Engineer: The target is a flagellar FlaF family protein from Haematospirillum.

Target sequence: MSARTLSETCEGEALALFLVSDAISLAEEKGDQALMDAAIEKNLDIWLTVKAHCITGSTIFPQHIRNNLMALADYVSRETALIMQGNGGNRSRSLAAINLQIAEGLLESVRNSEVSNDNALENSEKEMHGTLEDSAVH

Starting minibinder: ERERLKKKLSPRGWRLYERAMDFIDELYDELFAASPDGSAEDREEFKARKERIKKFLDEFMLKYFA

Predicted starting complex, target first:
Amino acid sequence: MSARTLSETCEGEALALFLVSDAISLAEEKGDQALMDAAIEKNLDIWLTVKAHCITGSTIFPQHIRNNLMALADYVSRETALIMQGNGGNRSRSLAAINLQIAEGLLESVRNSEVSNDNALENSEKEMHGTLEDSAVH
Amino acid sequence: ERERLKKKLSPRGWRLYERAMDFIDELYDELFAASPDGSAEDREEFKARKERIKKFLDEFMLKYFA
Repeated sequence: MSARTLSETCEGEALALFLVSDAISLAEEKGDQALMDAAIEKNLDIWLTVKAHCITGSTIFPQHIRNNLMALADYVSRETALIMQGNGGNRSRSLAAINLQIAEGLLESVRNSEVSNDNALENSEKEMHGTLEDSAVH
Repeated sequence: ERERLKKKLSPRGWRLYERAMDFIDELYDELFAASPDGSAEDREEFKARKERIKKFLDEFMLKYFA
């Protein structure tokens, strides 16, 4: 699989995460569990795809970033199950926030990878860590 | 508006934009179909939200793909 195809796949995943974040927010605003289930299931599908690419090495990312993305996908899986059981609380808001930060980081990493500079991947990793600690930003 | 954005985006950015627009339509149609209230008021709310996210997508694409 070519590096350009991997980059375009990554960009598509980033856009999907960005868009699904808004769908999660809409479902939260309406207080509609069926709507939330639909949005959060779509979100999980995207995250499982991201995880699969990290596992198979079908990605532009070094191992450290892949480990963080896989851990986030596992977190999203667990939170999705809790939300679908009706234990939403702040969980859906946290998932939406994570999606936005990761989408931005993925796109920045693709842009910097194309100029032969990997430093942006490390910065994205630090923002991801800070987001888990600092989830109130929005 | 769409033609203005097409001129500002790279060819790659435009391809992604078209895919994202299709994804928005599919996503929000799936969400609306999942809603137990299919009222006209809900339909208008979903249409308004869809237009709002399309506007944010324009800004997103200009930030990353101009």

Analyst: All structures and binding effects discussed here are predicted by computation, and none is measured.

Engineer: What does the first step, L27E/L31E in the binder, do?

Analyst: It is predicted to bind far worse than the start. Binder Leu27 lies against target Val20 and Ala23, and binder Leu31 against target Ala23, Leu35, Ala38 and Ala39. With the glutamates, no reliable bound arrangement emerges, probably because this nonpolar patch cannot compensate for buried charge.

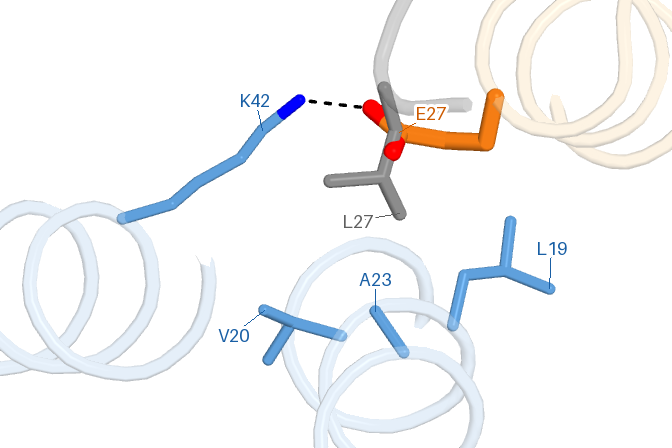
L27E is shown with the old side chain gray, the new one orange, and target Leu19, Val20, Ala23 and Lys42 blue. These views use one predicted model apiece and draw its polar contacts as dashes; the text counts only contacts that most of the models share.

Engineer: What about R49Q, on helix 3?

Analyst: Predicted binding is much weaker. Binder Arg49 forms salt bridges with target Asp22 and Glu29 and rests on target Leu26. Glutamine keeps only the Leu26 contact, and binder Tyr28 and Phe46 lose theirs with that residue. This acidic spot seems to need a long, positive side chain.

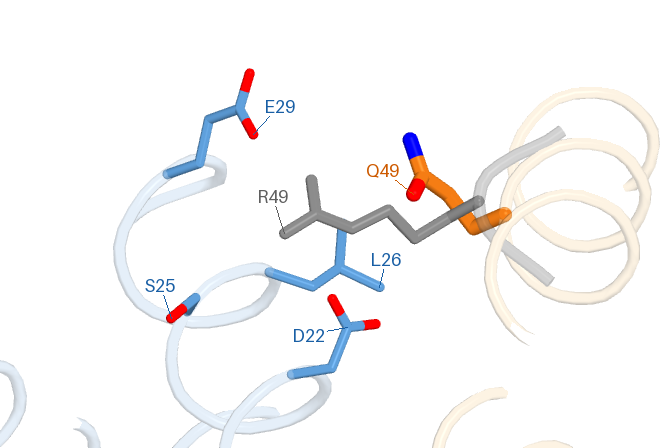
R49Q is shown beside target Asp22, Ser25, Leu26 and Glu29.

Engineer: How does Y28N/L31M fare?

Analyst: It comes out far behind in the prediction. Binder Tyr28 hydrogen-bonds to target Asp22 and covers target Leu26, next to the patch that binder Leu31 fills. The variant cannot be placed with confidence, and the effects of the two replacements cannot be separated.

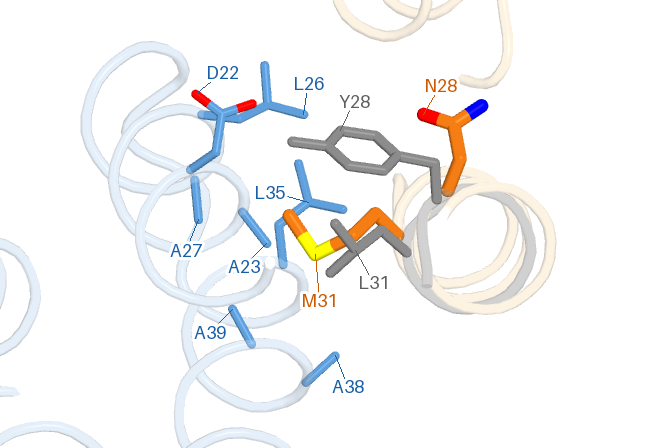
Y28N/L31M appears with target Asp22, Ala23, Leu26, Leu35 and Ala39.

Engineer: And L31F/F46L?

Analyst: That ranks far worse, with no dependable complex. Binder Leu31 and Phe46 both touch target Leu35, and the phenylalanine also reaches target Leu26 and Lys30. Both replacements are hydrophobic, which suggests that shape matters here too.

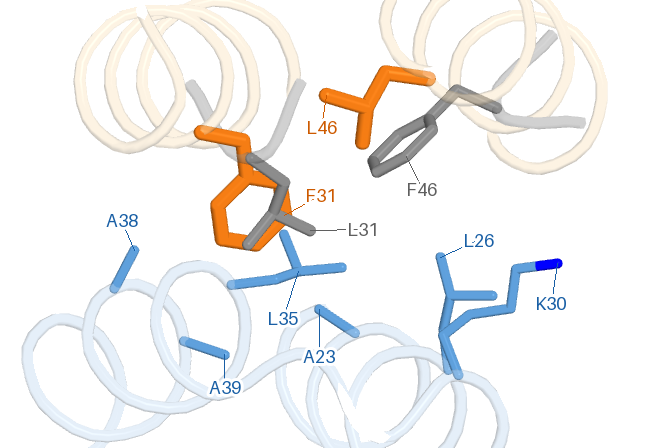
L31F/F46L is drawn among target Ala23, Leu26, Lys30, Leu35 and Ala39.

Engineer: What happens with F46Y alone?

Analyst: It is predicted to bind worse. Tyrosine keeps the phenylalanine's contact with target Leu26 but loses target Lys30 and Leu35. The added hydroxyl may shift the ring out of a close fit.

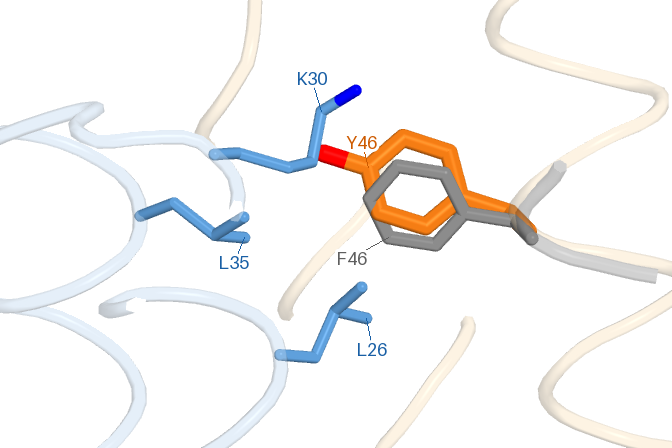
F46Y is shown with target Leu26, Lys30 and Leu35.

Engineer: Where does L27D/F65Y land?

Analyst: Far behind the start in the prediction, and without a trustworthy bound position. Aspartate puts a charge where binder Leu27 meets target Val20 and Ala23, a plausible cause. Binder Phe65 rests on target Glu11 and Leu107, however, and its replacement could also contribute.

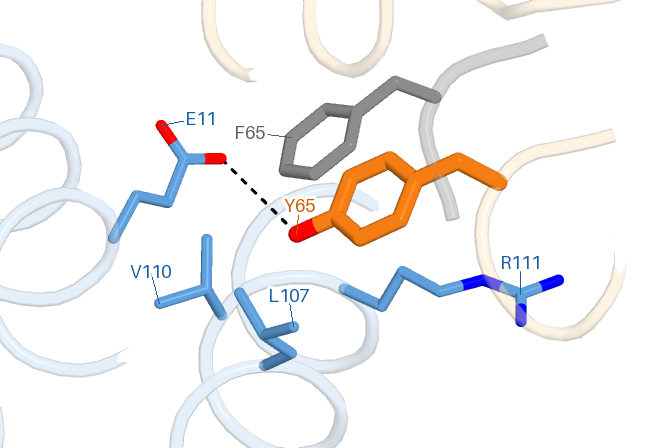
F65Y appears beside target Glu11, Leu107, Val110 and Arg111.

Engineer: What does I24L/Y28F give?

Analyst: It ranks about the same, so the start remains the running best. Binder Leu24 touches target Leu19 as isoleucine does. Binder Phe28 gives up the hydrogen bond to target Asp22 but still covers target Leu26. The ring appears to matter more than its hydroxyl, although the paired replacement could mask a cost.

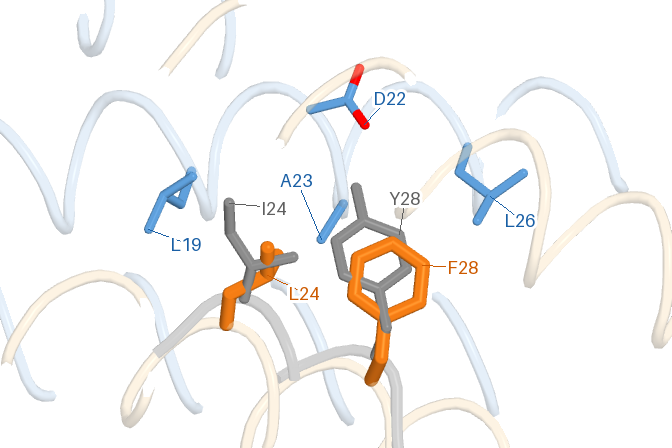
I24L/Y28F is shown with target Leu19, Asp22, Ala23 and Leu26.

Engineer: And Y28S by itself?

Analyst: Predicted binding is far weaker, and the binder has no clear placement. Serine offers a hydroxyl but is probably too short to cover target Leu26 as tyrosine does. This single replacement supports the importance of the ring.

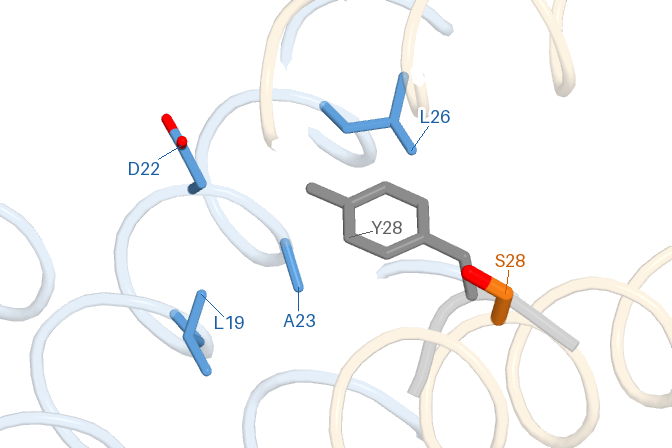
Y28S is drawn near target Leu19, Asp22, Ala23 and Leu26.

Engineer: How about L27T/L31F?

Analyst: It ranks much worse. The two binder leucines cover the nonpolar surface around target Val20, Ala23 and Leu35. Threonine is shorter and more polar, and phenylalanine is bulkier, so either might spoil the fit. The modelled complex is too uncertain to say which.

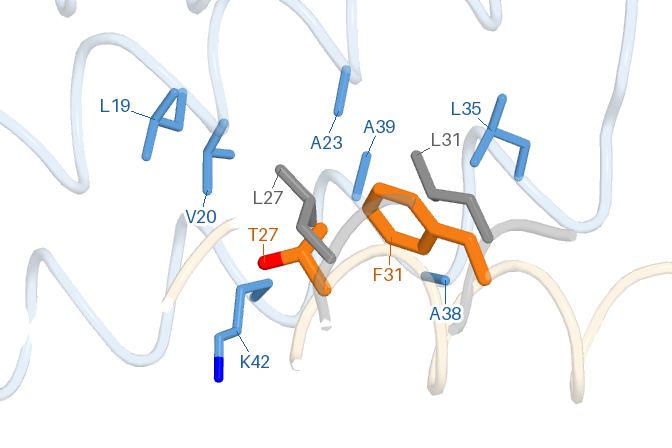
L27T/L31F appears with target Val20, Ala23, Leu35, Ala38 and Ala39.

Engineer: What comes of R19M/K63R?

Analyst: This pair is predicted to bind better and becomes the running best. Binder Arg19 only grazes target Glu8 and Gly12, whereas methionine settles against that glycine. Binder Lys63 has a salt bridge to target Glu104, while arginine makes no lasting contact in this model. The new nonpolar packing may explain the gain, but neither replacement is tried alone.

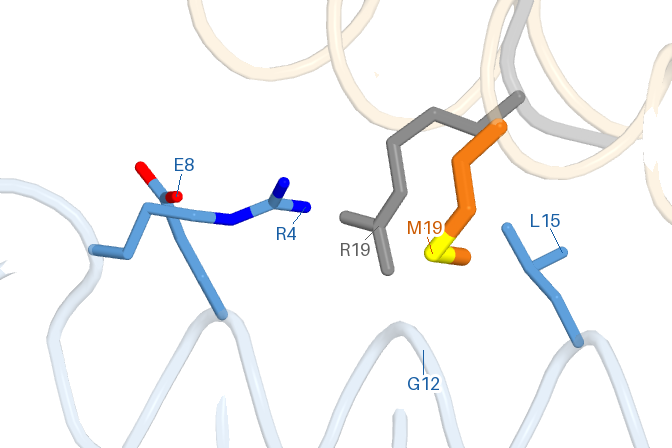
R19M is shown with target Arg4, Glu8, Gly12 and Leu15.

Engineer: With those two carried forward, what does Y28S do?

Analyst: It comes out far behind the running best in the prediction. Again no convincing complex forms, so the changes elsewhere apparently cannot make up for removing the ring beside target Leu26.

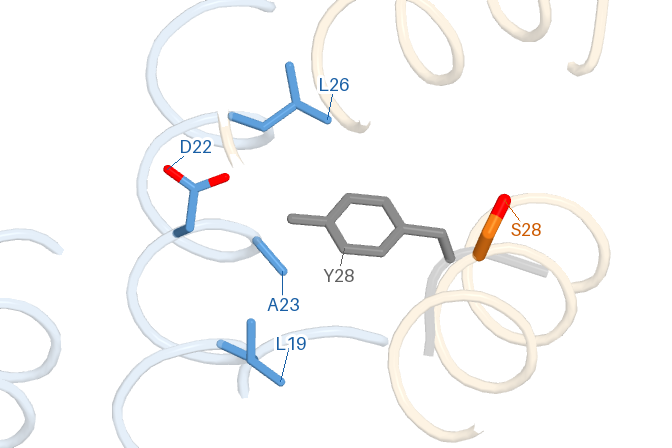
Y28S appears alongside target Leu19, Asp22, Ala23 and Leu26.

Engineer: What about R12I/R49K?

Analyst: Predicted binding is much weaker. Binder Arg12 touches target Glu8 and forms a salt bridge with target Glu11, and isoleucine does neither. Binder Lys49 retains target Leu26 and Glu29 but loses the bridge to target Asp22. Together with R49Q, this suggests that arginine's broad charged group is needed to span both acids, though the loss at binder position 12 may share the blame.

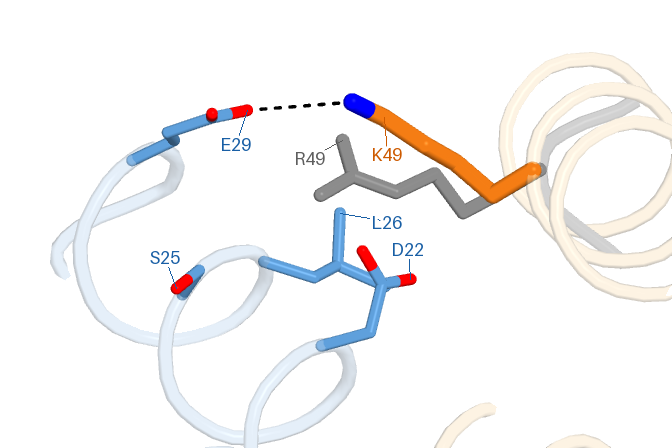
R49K is drawn with target Asp22, Ser25, Leu26 and Glu29.

Engineer: How does Y28R do?

Analyst: It is predicted to bind far worse, with no reliable docking arrangement. Arginine could in principle pair with target Asp22, but a flexible, charged chain seems a poor substitute for an aromatic face against target Leu26.

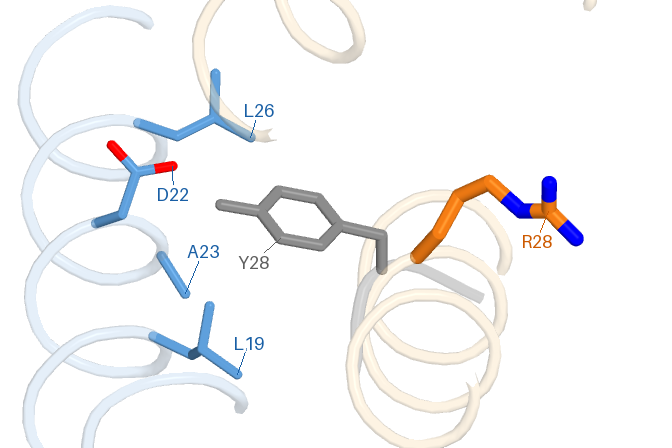
Y28R is shown near target Leu19, Asp22, Ala23 and Leu26.

Engineer: And K54R, on helix 3?

Analyst: It ranks better and joins the running best. Neither lysine nor arginine here holds a contact with the target. Elsewhere, binder Met19 leaves target Gly12, binder Met19 and Phe23 both gain target Leu6, and binder Arg12 and Arg15 lose target Glu8. The contacts do not explain how this replacement brings the gain.

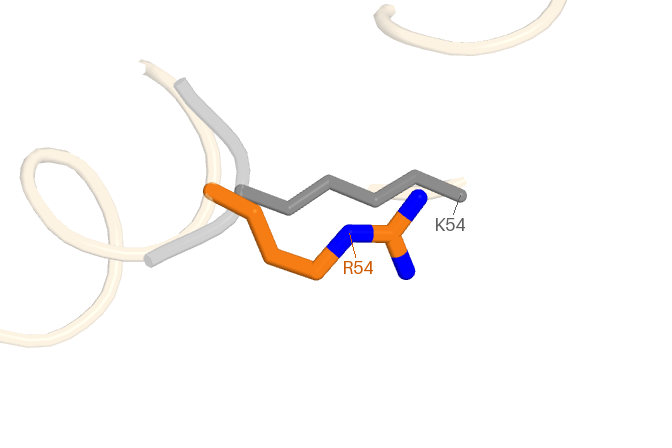
K54R is shown with no target residue close enough to draw.

Engineer: What is the result of L16Y/I53N?

Analyst: Predicted binding is essentially unchanged, and the pair is not kept. Binder Leu16 touches only target Glu11, while tyrosine adds target Gly12 and Leu15 and a hydrogen bond to target Thr9. Binder Ile53 lies against target Phe18, Leu19 and Asp22; asparagine keeps the last and trades the other packing for a hydrogen bond to the backbone of target Leu19. A gain and a loss may cancel, or both replacements may be neutral.

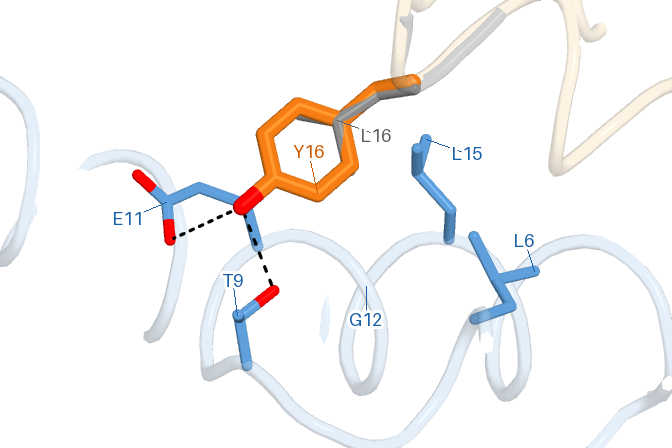
L16Y appears with target Leu6, Thr9, Glu11, Gly12 and Leu15.

Engineer: How does L27E/Y64F compare?

Analyst: It ranks far worse, and its position on the target is unresolved. In the running best, binder Leu27 contacts target Val20, Ala23 and Lys42, and binder Tyr64 lies on target Leu107 and Glu108. Every step with a polar or charged residue at binder position 27 fares badly, which points to the glutamate, although each includes a second replacement.

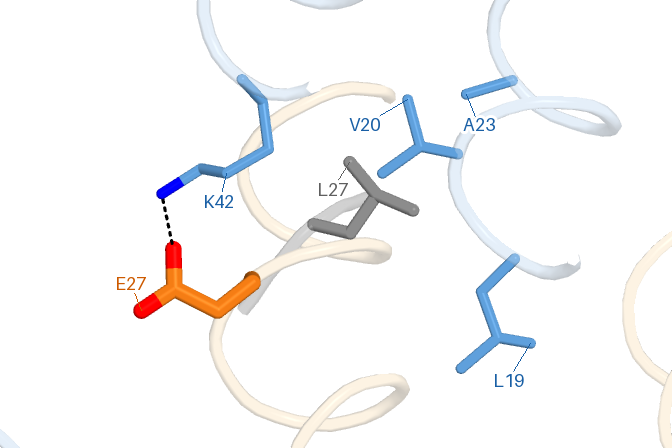
L27E is drawn beside target Leu19, Val20, Ala23 and Lys42.

Engineer: What does I24L/F56L do?

Analyst: It comes out ahead in the prediction, and both replacements enter the running best. Binder position 24 touches target Leu19 before and after, and binder position 56 only brushes target Phe18 either way. Binder Leu57 gains target Leu19, while binder Tyr28 loses its hydrogen bond to target Asp22 and binder Leu31 loses target Ala23 and Ala38. The helices may sit a little differently, but the contacts give no clear reason for the gain.

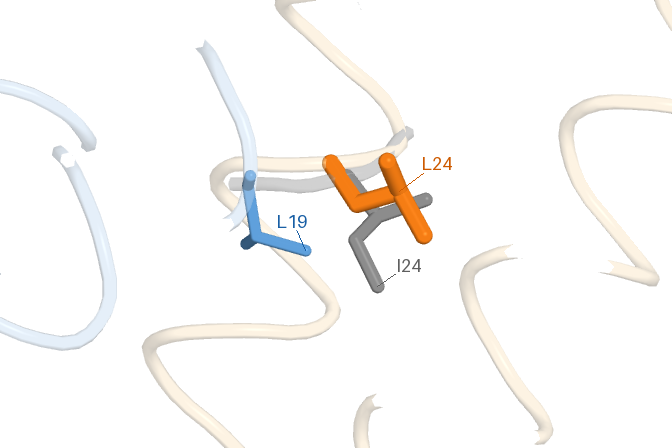
I24L is shown against target Leu19.

Engineer: And R15A, on helix 2?

Analyst: It ranks about level, so the running best stays. Binder Arg15 forms a salt bridge with target Glu8 in the starting design but has no stable partner by now, and alanine has none either. There is probably little to lose.

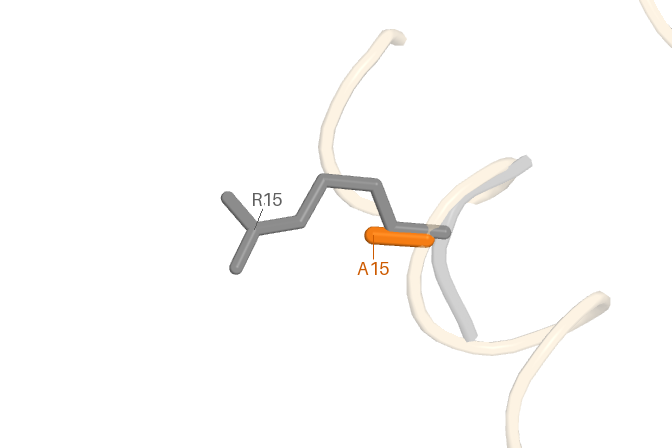
R15A appears with no target residue near enough to draw.

Engineer: What about F23T/M61L?

Analyst: Predicted binding is far weaker. Binder Phe23 nestles among target Ala3, Leu6, Ala16, Leu19, Val20, Lys42 and Ile46, and of these threonine reaches only Leu19. Binder position 61 touches target Leu15 as either methionine or leucine. The emptied pocket is therefore the likelier cause, though the step does not isolate it.

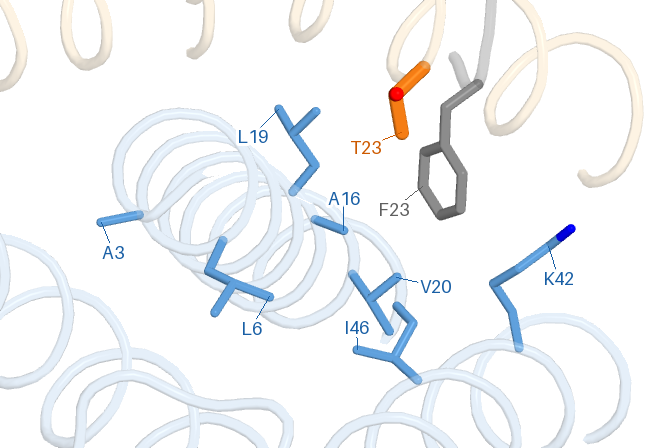
F23T is drawn among target Ala3, Leu6, Ala16, Leu19, Val20, Lys42 and Ile46.

Engineer: Which design is best overall?

Analyst: The one carrying R19M/I24L/K54R/F56L/K63R. It is predicted to bind far better than the start, and its interface is modelled with confidence.

Final sequence: ERERLKKKLSPRGWRLYEMAMDFLDELYDELFAASPDGSAEDREEFKARKERIRKLLDEFMLRYFA

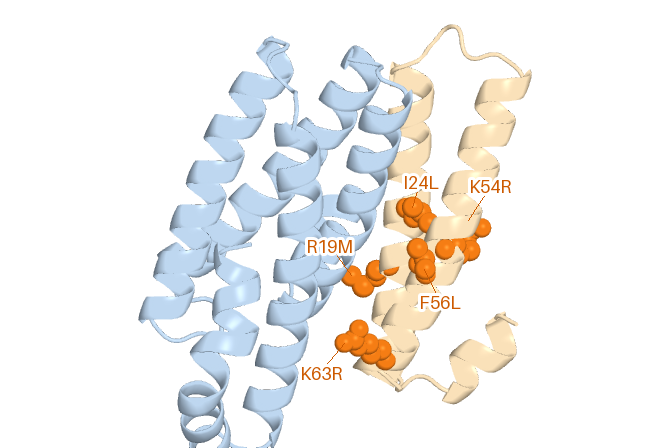
The whole final complex shows the target in pale blue, the binder in pale orange, and side chains that differ from the start as orange spheres.

Engineer: What does this target want from a binder?

Analyst: The predictions favor a closely fitted hydrophobic face on binder helix 2. That means a large ring at binder position 23 for the pocket around target Leu6, Ala16 and Val20, and leucines at binder positions 27 and 31 for target Val20, Ala23, Leu35 and Ala39. Binder position 28 does best with an aromatic ring over target Leu26, and its hydroxyl appears optional.

On helix 3, they favor binder Phe46 against target Leu26, Lys30 and Leu35, and binder Arg49 bridging target Asp22 and Glu29. Binder Phe60, Tyr64 and Phe65 cover target Leu107, and binder Arg12 pairs with target Glu11, though no step isolates their contributions. The evidence is most direct at binder positions 28, 46 and 49, where single replacements weaken predicted binding.

The predicted gains come from around this core: methionine at binder position 19, which ends up on target Thr5 and Leu6, leucines at binder positions 24 and 56, and arginines at binder positions 54 and 63. Only K54R earns individual credit. The predictions disfavor charged or polar residues on the leucine patch, added bulk at binder position 31, removal of the rings at binder positions 23 and 28, a hydroxyl on binder Phe46, and shorter substitutes for binder Arg49.